Reading a binding site on a DUF1858 domain, one substitution at a time

How does a small protein hold on to a surface that is greasy and strongly positive at once? That is the problem posed by this target, a DUF1858 domain-containing protein; the name marks a domain family of unknown function. Its binding site mixes oily side chains with a scattering of lysines and an arginine. Oily patches favor water-shedding partners, while the positive charges favor acids, and the two kinds of residue sit close together.

The binder is a 75-residue minibinder that meets the site with two helices. Each variant below changes the current lead, and replaces it only if its predicted binding is stronger. Nothing here has been tested at the bench: the structures and the outcomes alike are computed, not measured.

Target sequence: MIKITSETKLSDILKEYPWLKDELVKISPKFKMLKTPIAKVMMRKVDISKMSKISEIDVNTIITKLNELIESHNNEN

Starting binder sequence: SEEQDREDREITKAEIRRLFRRAKDGKVSVPEKAEAVSNIYILISILKDNGADPAEVAAFERQVAAADAKVRGMQ

Predicted structure:
Amino acid sequence: MIKITSETKLSDILKEYPWLKDELVKISPKFKMLKTPIAKVMMRKVDISKMSKISEIDVNTIITKLNELIESHNNEN
Amino acid sequence: SEEQDREDREITKAEIRRLFRRAKDGKVSVPEKAEAVSNIYILISILKDNGADPAEVAAFERQVAAADAKVRGMQ
């Protein structure tokens, strides 16, 4: 389980938890673009801090929701 | 690297131009046009962070504001 901070890159998160790509829309519909070809650029340039700016959701809330999604996924398996 | 950043900027600009065409497409629903406009704002933000030419960014910002106003007039 990786440590997620405001500086953690989206690419690092999705490398460890590739299933999260489909779940990020539950945090904000602004993340629908991750299911399009632009996702490669976003993964290289976007960290949690930028996700916060894109979604208008504060960093700590995003981190909490991500950890909750990861824990929920682990319980299903 | 500067080469990767340059490539990323070109990919981002190409996607912005595609979304402008989508926002103007008579066969695209108003909610889908609004989504395209929202995505253009996001991509302009990424383009700015990636060191794009300020004049080019300003041109996209003027274009998206105009598209935004037009789509809002349809809702």

On the target, the oily residues are M33, I38, V41, M42, V46 and I54, and the positive ones are K30, K32, R44, K45 and K50. In the starting design, helix 1 of the binder places D5 and D8 in salt bridges with K45 and R44, and rests I11 on V41. Helix 2 sets I42 and L43 against the oily residues, while S45, D49 and N50 deal with K50 and K45.

Problem: Binder residue E35, on helix 2, lies near the target's K32 but makes only slight contact with it. Is E35Q tolerated without loss of affinity?

Solution: No, some affinity is predicted to be lost, and the starting design remains the current lead. Q35 has no lasting contact with the target. Glutamine is close to glutamate in size but carries no charge, so the likely cost is a weaker attraction to K32.

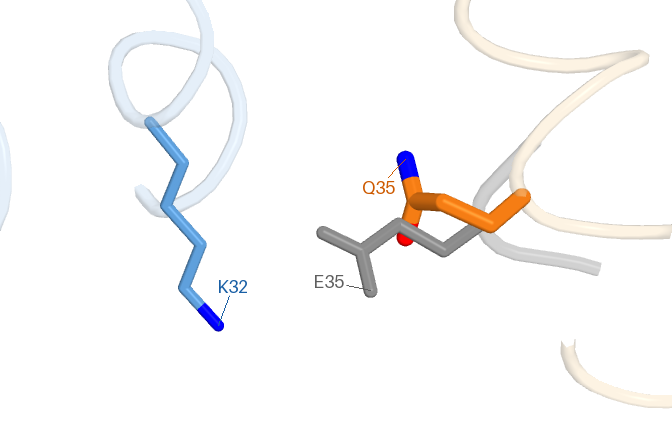
Close-up of E35Q with target residue K32; the old side chain is gray, the new one orange and the target's residue blue. Only one of the repeated predictions is pictured each time, with dashes for its possible hydrogen bonds; the discussion ignores those that don't recur across predictions.

Problem: E15, on helix 1, rests against the target's I38, an acid facing an oily side chain. What's the likely effect of E15Y?

Solution: Likely a gain in binding, by the model's estimate, and E15Y joins the current lead. Y15 still rests on I38, so the partner is the same and only the chemistry differs. An aromatic ring probably suits an oily neighbor better than a charged group does.

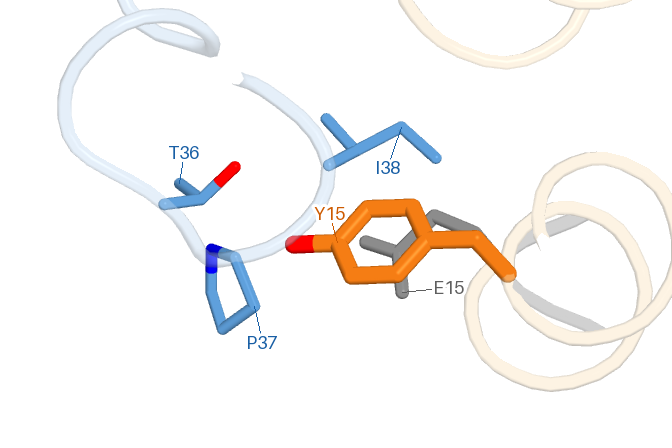
Close-up of E15Y with target residues T36, P37 and I38.

Problem: Two helix 2 residues change together. K33 has no lasting contact with the target, while N50 hydrogen-bonds to K45 and lies against it. I'm curious, and would appreciate your insight, about whether K33Q + N50D leaves the target bound more firmly than the current lead does.

Solution: Yes, more firmly, according to the prediction, and both substitutions are carried forward. D50 stays against K45 and now forms a salt bridge with it, while the binder's I46 also comes to rest on K45. Q33 still touches nothing. An acid opposite a lysine is a plausible source of the gain, though this pair alone cannot divide the credit.

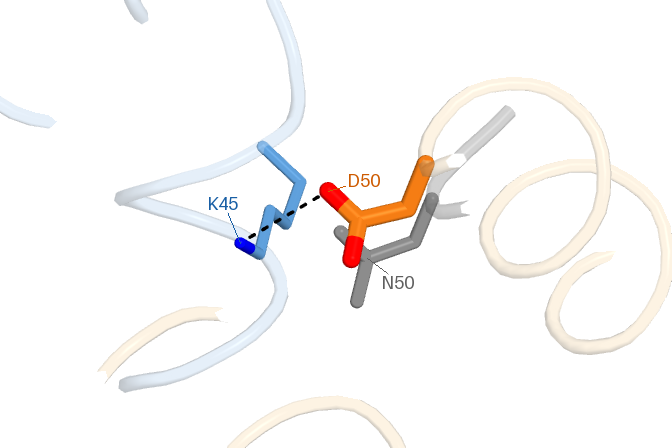
Close-up of N50D with target residue K45.

Problem: I42, in the middle of helix 2, nestles among K30, M33 and I54 of the target. Where does the I42R variant land relative to the current lead?

Solution: Far below it, in the model's ranking, so I42 stays. R42 still touches K30 and M33 but loses I54, and its positive charge now sits close to that of K30. Nearby, S45 loses its hydrogen bonds to K50, and I46 loses M42. Repulsion between like charges, in a spot that had held an oily side chain, is the likely reason.

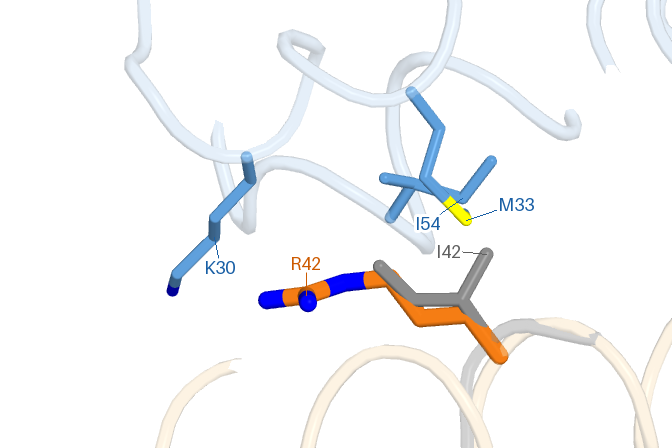
Close-up of I42R with target residues K30, M33 and I54.

Problem: E7, on helix 1, makes no lasting contact with the target. How does E7R change affinity for the target?

Solution: It probably leaves it about the same, the model suggests, and the current lead is kept. R7 finds no lasting partner either. Reversing a charge seems to matter little where the side chain does not engage the target.

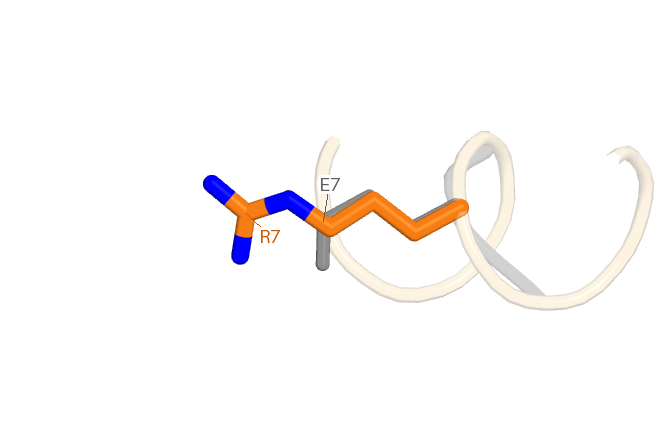
Close-up of E7R, with no target residue close enough to be drawn.

Problem: Y15, now part of the current lead, rests on the target's I38. What does Y15I do to the binder's affinity for the target?

Solution: It lowers it sharply, by prediction, and Y15 stays. I15 still reaches I38, but elsewhere I42 no longer rests on K30. Isoleucine is oily yet has no ring, which suggests that oiliness alone is not enough here.

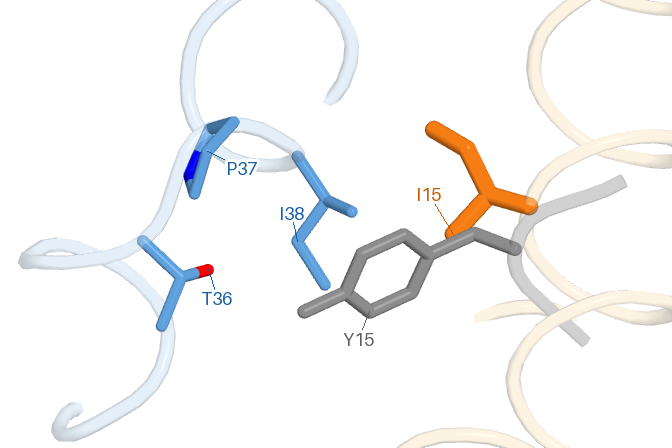
Close-up of Y15I with target residues T36, P37 and I38.

Problem: S45 and D49, both on helix 2, share one partner, the target's K50. S45 hydrogen-bonds to it through both its backbone and its side chain, and D49 forms a salt bridge. Is S45T + D49A tolerated without loss of affinity?

Solution: No, affinity is predicted to fall, and the current lead is unchanged. T45 turns to K53 instead, and A49 makes only a glancing contact with K50. Losing the acid's charge probably contributes, but the two substitutions came together and their shares are unknown.

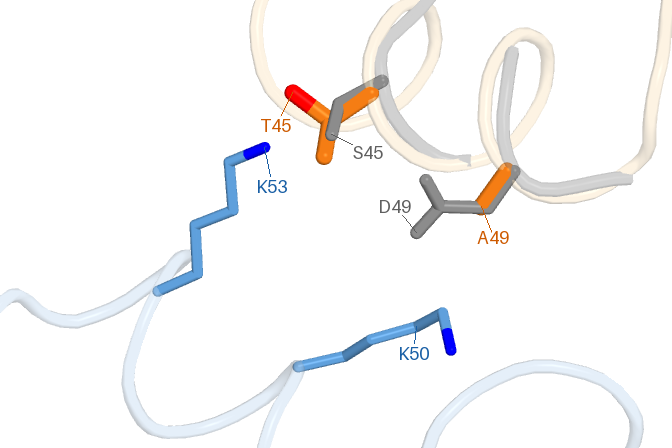
Close-up of S45T and D49A with target residues K50 and K53.

Problem: D8, on helix 1, lies against V41 and K45 and forms salt bridges with R44 and K45. E35, on helix 2, now forms a salt bridge with K32. What's the likely effect of D8S + E35W?

Solution: Likely a large loss in binding, the model indicates, so both acids stay. The binder shifts on the target. S8 keeps only a hydrogen bond to R44, while W35 rests on K30 and E56 and hydrogen-bonds to the backbone of I54. E7 and I11 pick up new contacts, but D5 loses its salt bridge with K45, Q4 loses R44 and N39 loses M33. Removing two acids from a positive surface is the likely trouble, though neither is tested alone here.

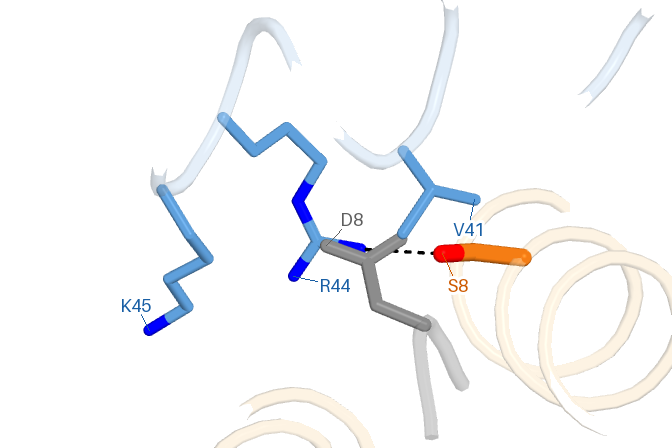
Close-up of D8S with target residues V41, R44 and K45.

Problem: L43, on helix 2, rests on the target's M33. I'm curious, and would appreciate your insight, about whether L43A leaves the target bound more firmly than the current lead does.

Solution: No, less firmly, in the model's view, and the current lead is kept. A43 has no lasting contact. T12 gains I38, and Y15 gains T36 and P37, but I46 lets go of M42, K45 and V46. Alanine's small side chain probably leaves too little to fill the space.

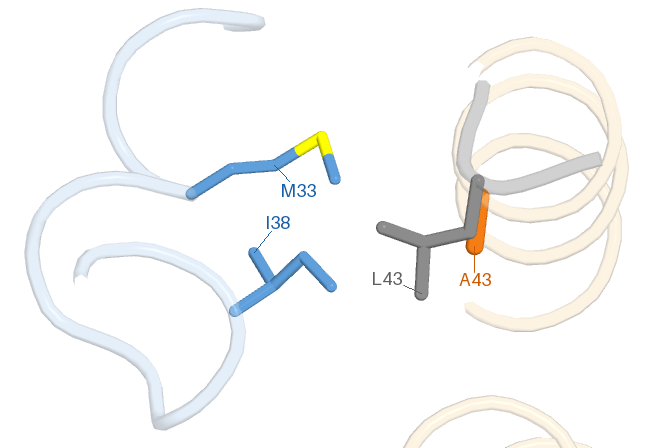
Close-up of L43A with target residues M33 and I38.

Problem: D49 and D50 sit side by side on helix 2, the first in a salt bridge with K50 and the second in one with K45. Where does the D49I + D50W variant land relative to the current lead?

Solution: Far below it, as predicted, and both acids stay. The model cannot settle on how this variant sits, so its contacts cannot be read reliably. Giving up two negative charges beside two lysines is a reasonable suspect, with no way to separate the two substitutions.

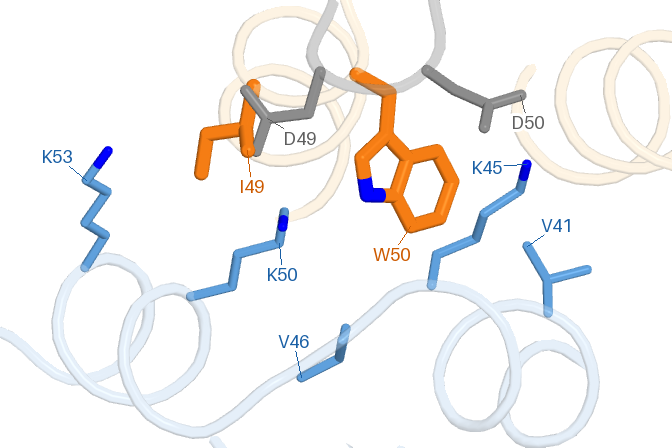
Close-up of D49I and D50W with target residues V41, K45, V46, K50 and K53.

Problem: I42 sits against K30, M33 and I54, and its neighbor L43 against M33. Both replacements here are themselves oily. How does I42F + L43M change affinity for the target?

Solution: It probably lowers it greatly, by the model's reckoning, and the current lead holds. F42 keeps M33 and I54 and swaps K30 for K50, while M43 moves from M33 to I38. S45 again loses its hydrogen bonds to K50, and I46 loses M42. The larger phenylalanine may fit poorly, but the pair does not show which substitution does the harm.

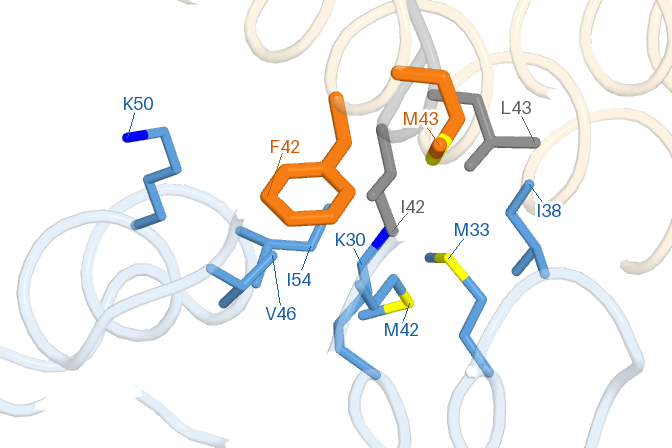
Close-up of I42F and L43M with target residues K30, M33, I38, M42, V46, K50 and I54.

Problem: Y15 appears again, still resting on I38, this time facing a long, flexible, oily replacement. What does Y15M do to the binder's affinity for the target?

Solution: It lowers it a great deal, the prediction says, and Y15 stays. M15 touches I38 just as its predecessor does, so the list of contacts does not explain the drop. The missing aromatic ring is the likeliest difference, in line with the result for Y15I.

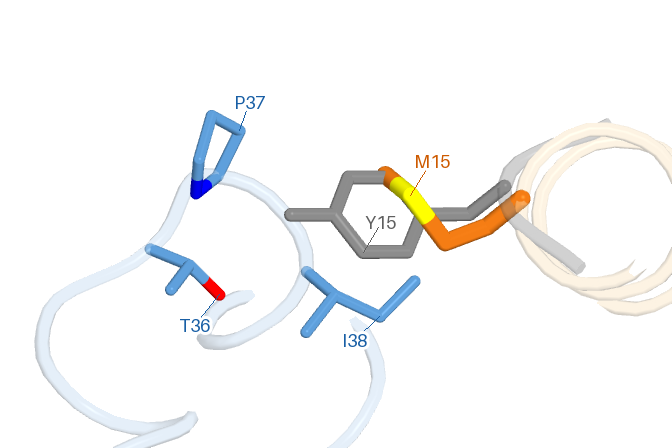
Close-up of Y15M with target residues T36, P37 and I38.

Problem: D50 lies against K45 and forms a salt bridge with it. Is D50S tolerated without loss of affinity?

Solution: No, much of the affinity is predicted to be lost, and D50 stays. S50 only grazes K45. With a single substitution the reading is cleaner: serine is polar but uncharged and shorter, so the lost salt bridge is the probable cause.

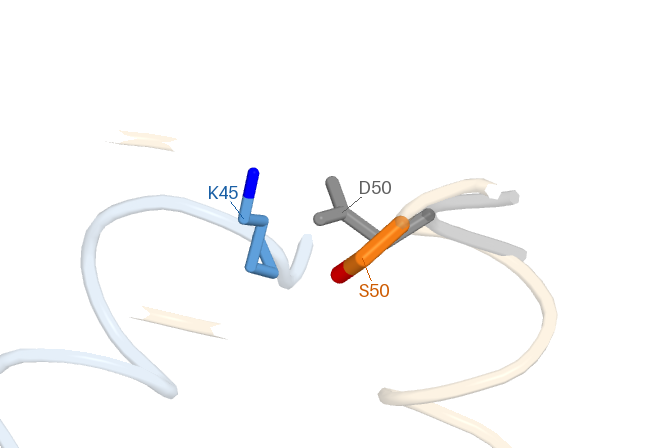
Close-up of D50S with target residue K45.

Problem: The same D50S change returns, now with a new acid on helix 1, where Q4 rests on R44. What's the likely effect of Q4D + D50S?

Solution: Likely a large loss in binding, on the model's evidence, and the current lead stands. D4 still rests on R44 but forms no salt bridge with it, and S50 again only grazes K45. E7 gains a salt bridge with K40 and L43 gains I38, while I46 loses M42 and V46. D50S alone was already costly, so an acid at position 4 does not appear to make up for it; what Q4D does by itself remains unknown.

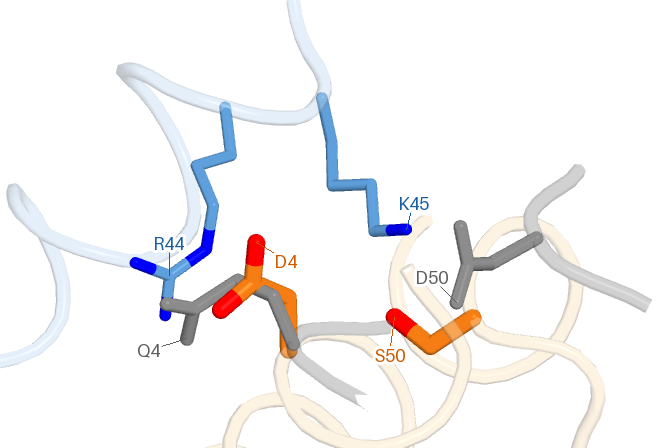
Close-up of Q4D and D50S with target residues R44 and K45.

Problem: I11, on helix 1, rests on V41, and L43, on helix 2, rests on M33. I'm curious, and would appreciate your insight, about whether I11Y + L43I leaves the target bound more firmly than the current lead does.

Solution: No, less firmly, the model predicts, and the current lead is unchanged. Yet Y11 touches I38 and K40 as well as V41, and I43 adds I38 to M33. The contacts therefore do not explain the loss; more of them does not mean tighter predicted binding.

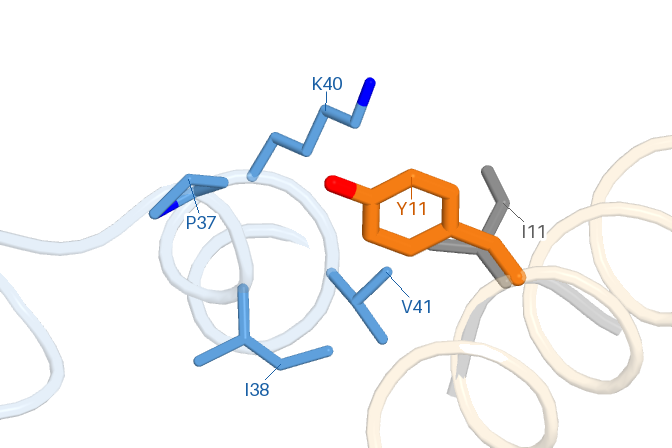
Close-up of I11Y with target residues P37, I38, K40 and V41.

Problem: The same two positions change again, this time to polar side chains. I11 still rests on V41 and L43 on M33. Where does the I11T + L43Q variant land relative to the current lead?

Solution: Above it, by prediction, and both substitutions are carried forward. T11 keeps V41, while Q43 makes only light contact with M33, I38 and M42, and I42 loses M33. Nothing in these contacts accounts for the gain, and the pair does not show which substitution brings it.

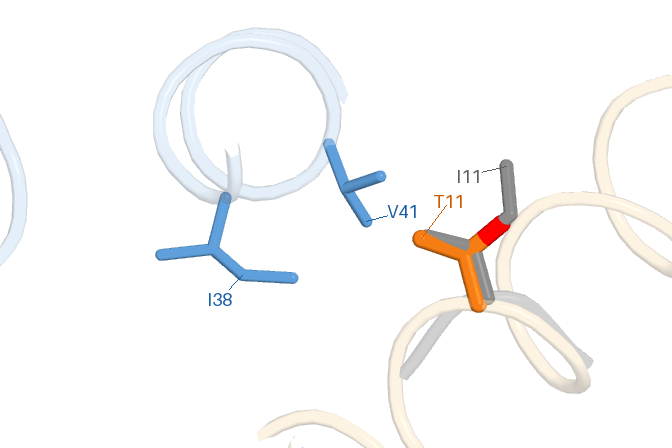
Close-up of I11T with target residues I38 and V41.

That last variant is the overall best. It carries E15Y, K33Q, N50D, I11T and L43Q, and its predicted binding is far stronger than that of the starting design.

Final binder sequence: SEEQDREDRETTKAYIRRLFRRAKDGKVSVPEQAEAVSNIYIQISILKDDGADPAEVAAFERQVAAADAKVRGMQ

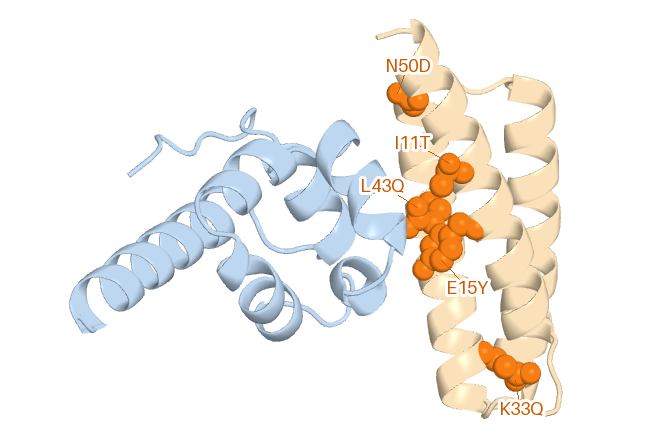
The whole final complex, with the target in pale blue, the binder in pale orange and the side chains that differ from the start as orange spheres.

What does this target want from a binder? Above all, the predictions favor acids opposite its positive residues. Position 50 is the clearest case: aspartate pairs with K45, and serine in its place is costly. Position 35 favors glutamate near K32 over glutamine. D8 and D49 also form salt bridges, with R44 and K45 and with K50, and variants lacking them do worse, but always alongside another substitution. D5 pairs with K45 too, though it was never changed.

Position 15 favors an aromatic side chain against I38. Tyrosine is predicted to do better there than glutamate, isoleucine or methionine, although all four touch the same residue.

Position 42 favors isoleucine. A positive charge there is strongly disfavored, and phenylalanine fares badly in company with L43M. S45, close by, holds K50 through hydrogen bonds that disappear in both of those variants, so it seems wise to leave it alone.

Positions 11 and 43 are less settled. Threonine and glutamine together are predicted to beat isoleucine and leucine, whereas alanine at 43 does worse than leucine. Polar side chains can evidently be accepted here, but the separate effects remain open.

The things to avoid, as far as the predictions go, are positive charge near K30, loss of the acids that face lysines, and the assumption that an oilier side chain or a longer list of contacts will always raise the predicted affinity.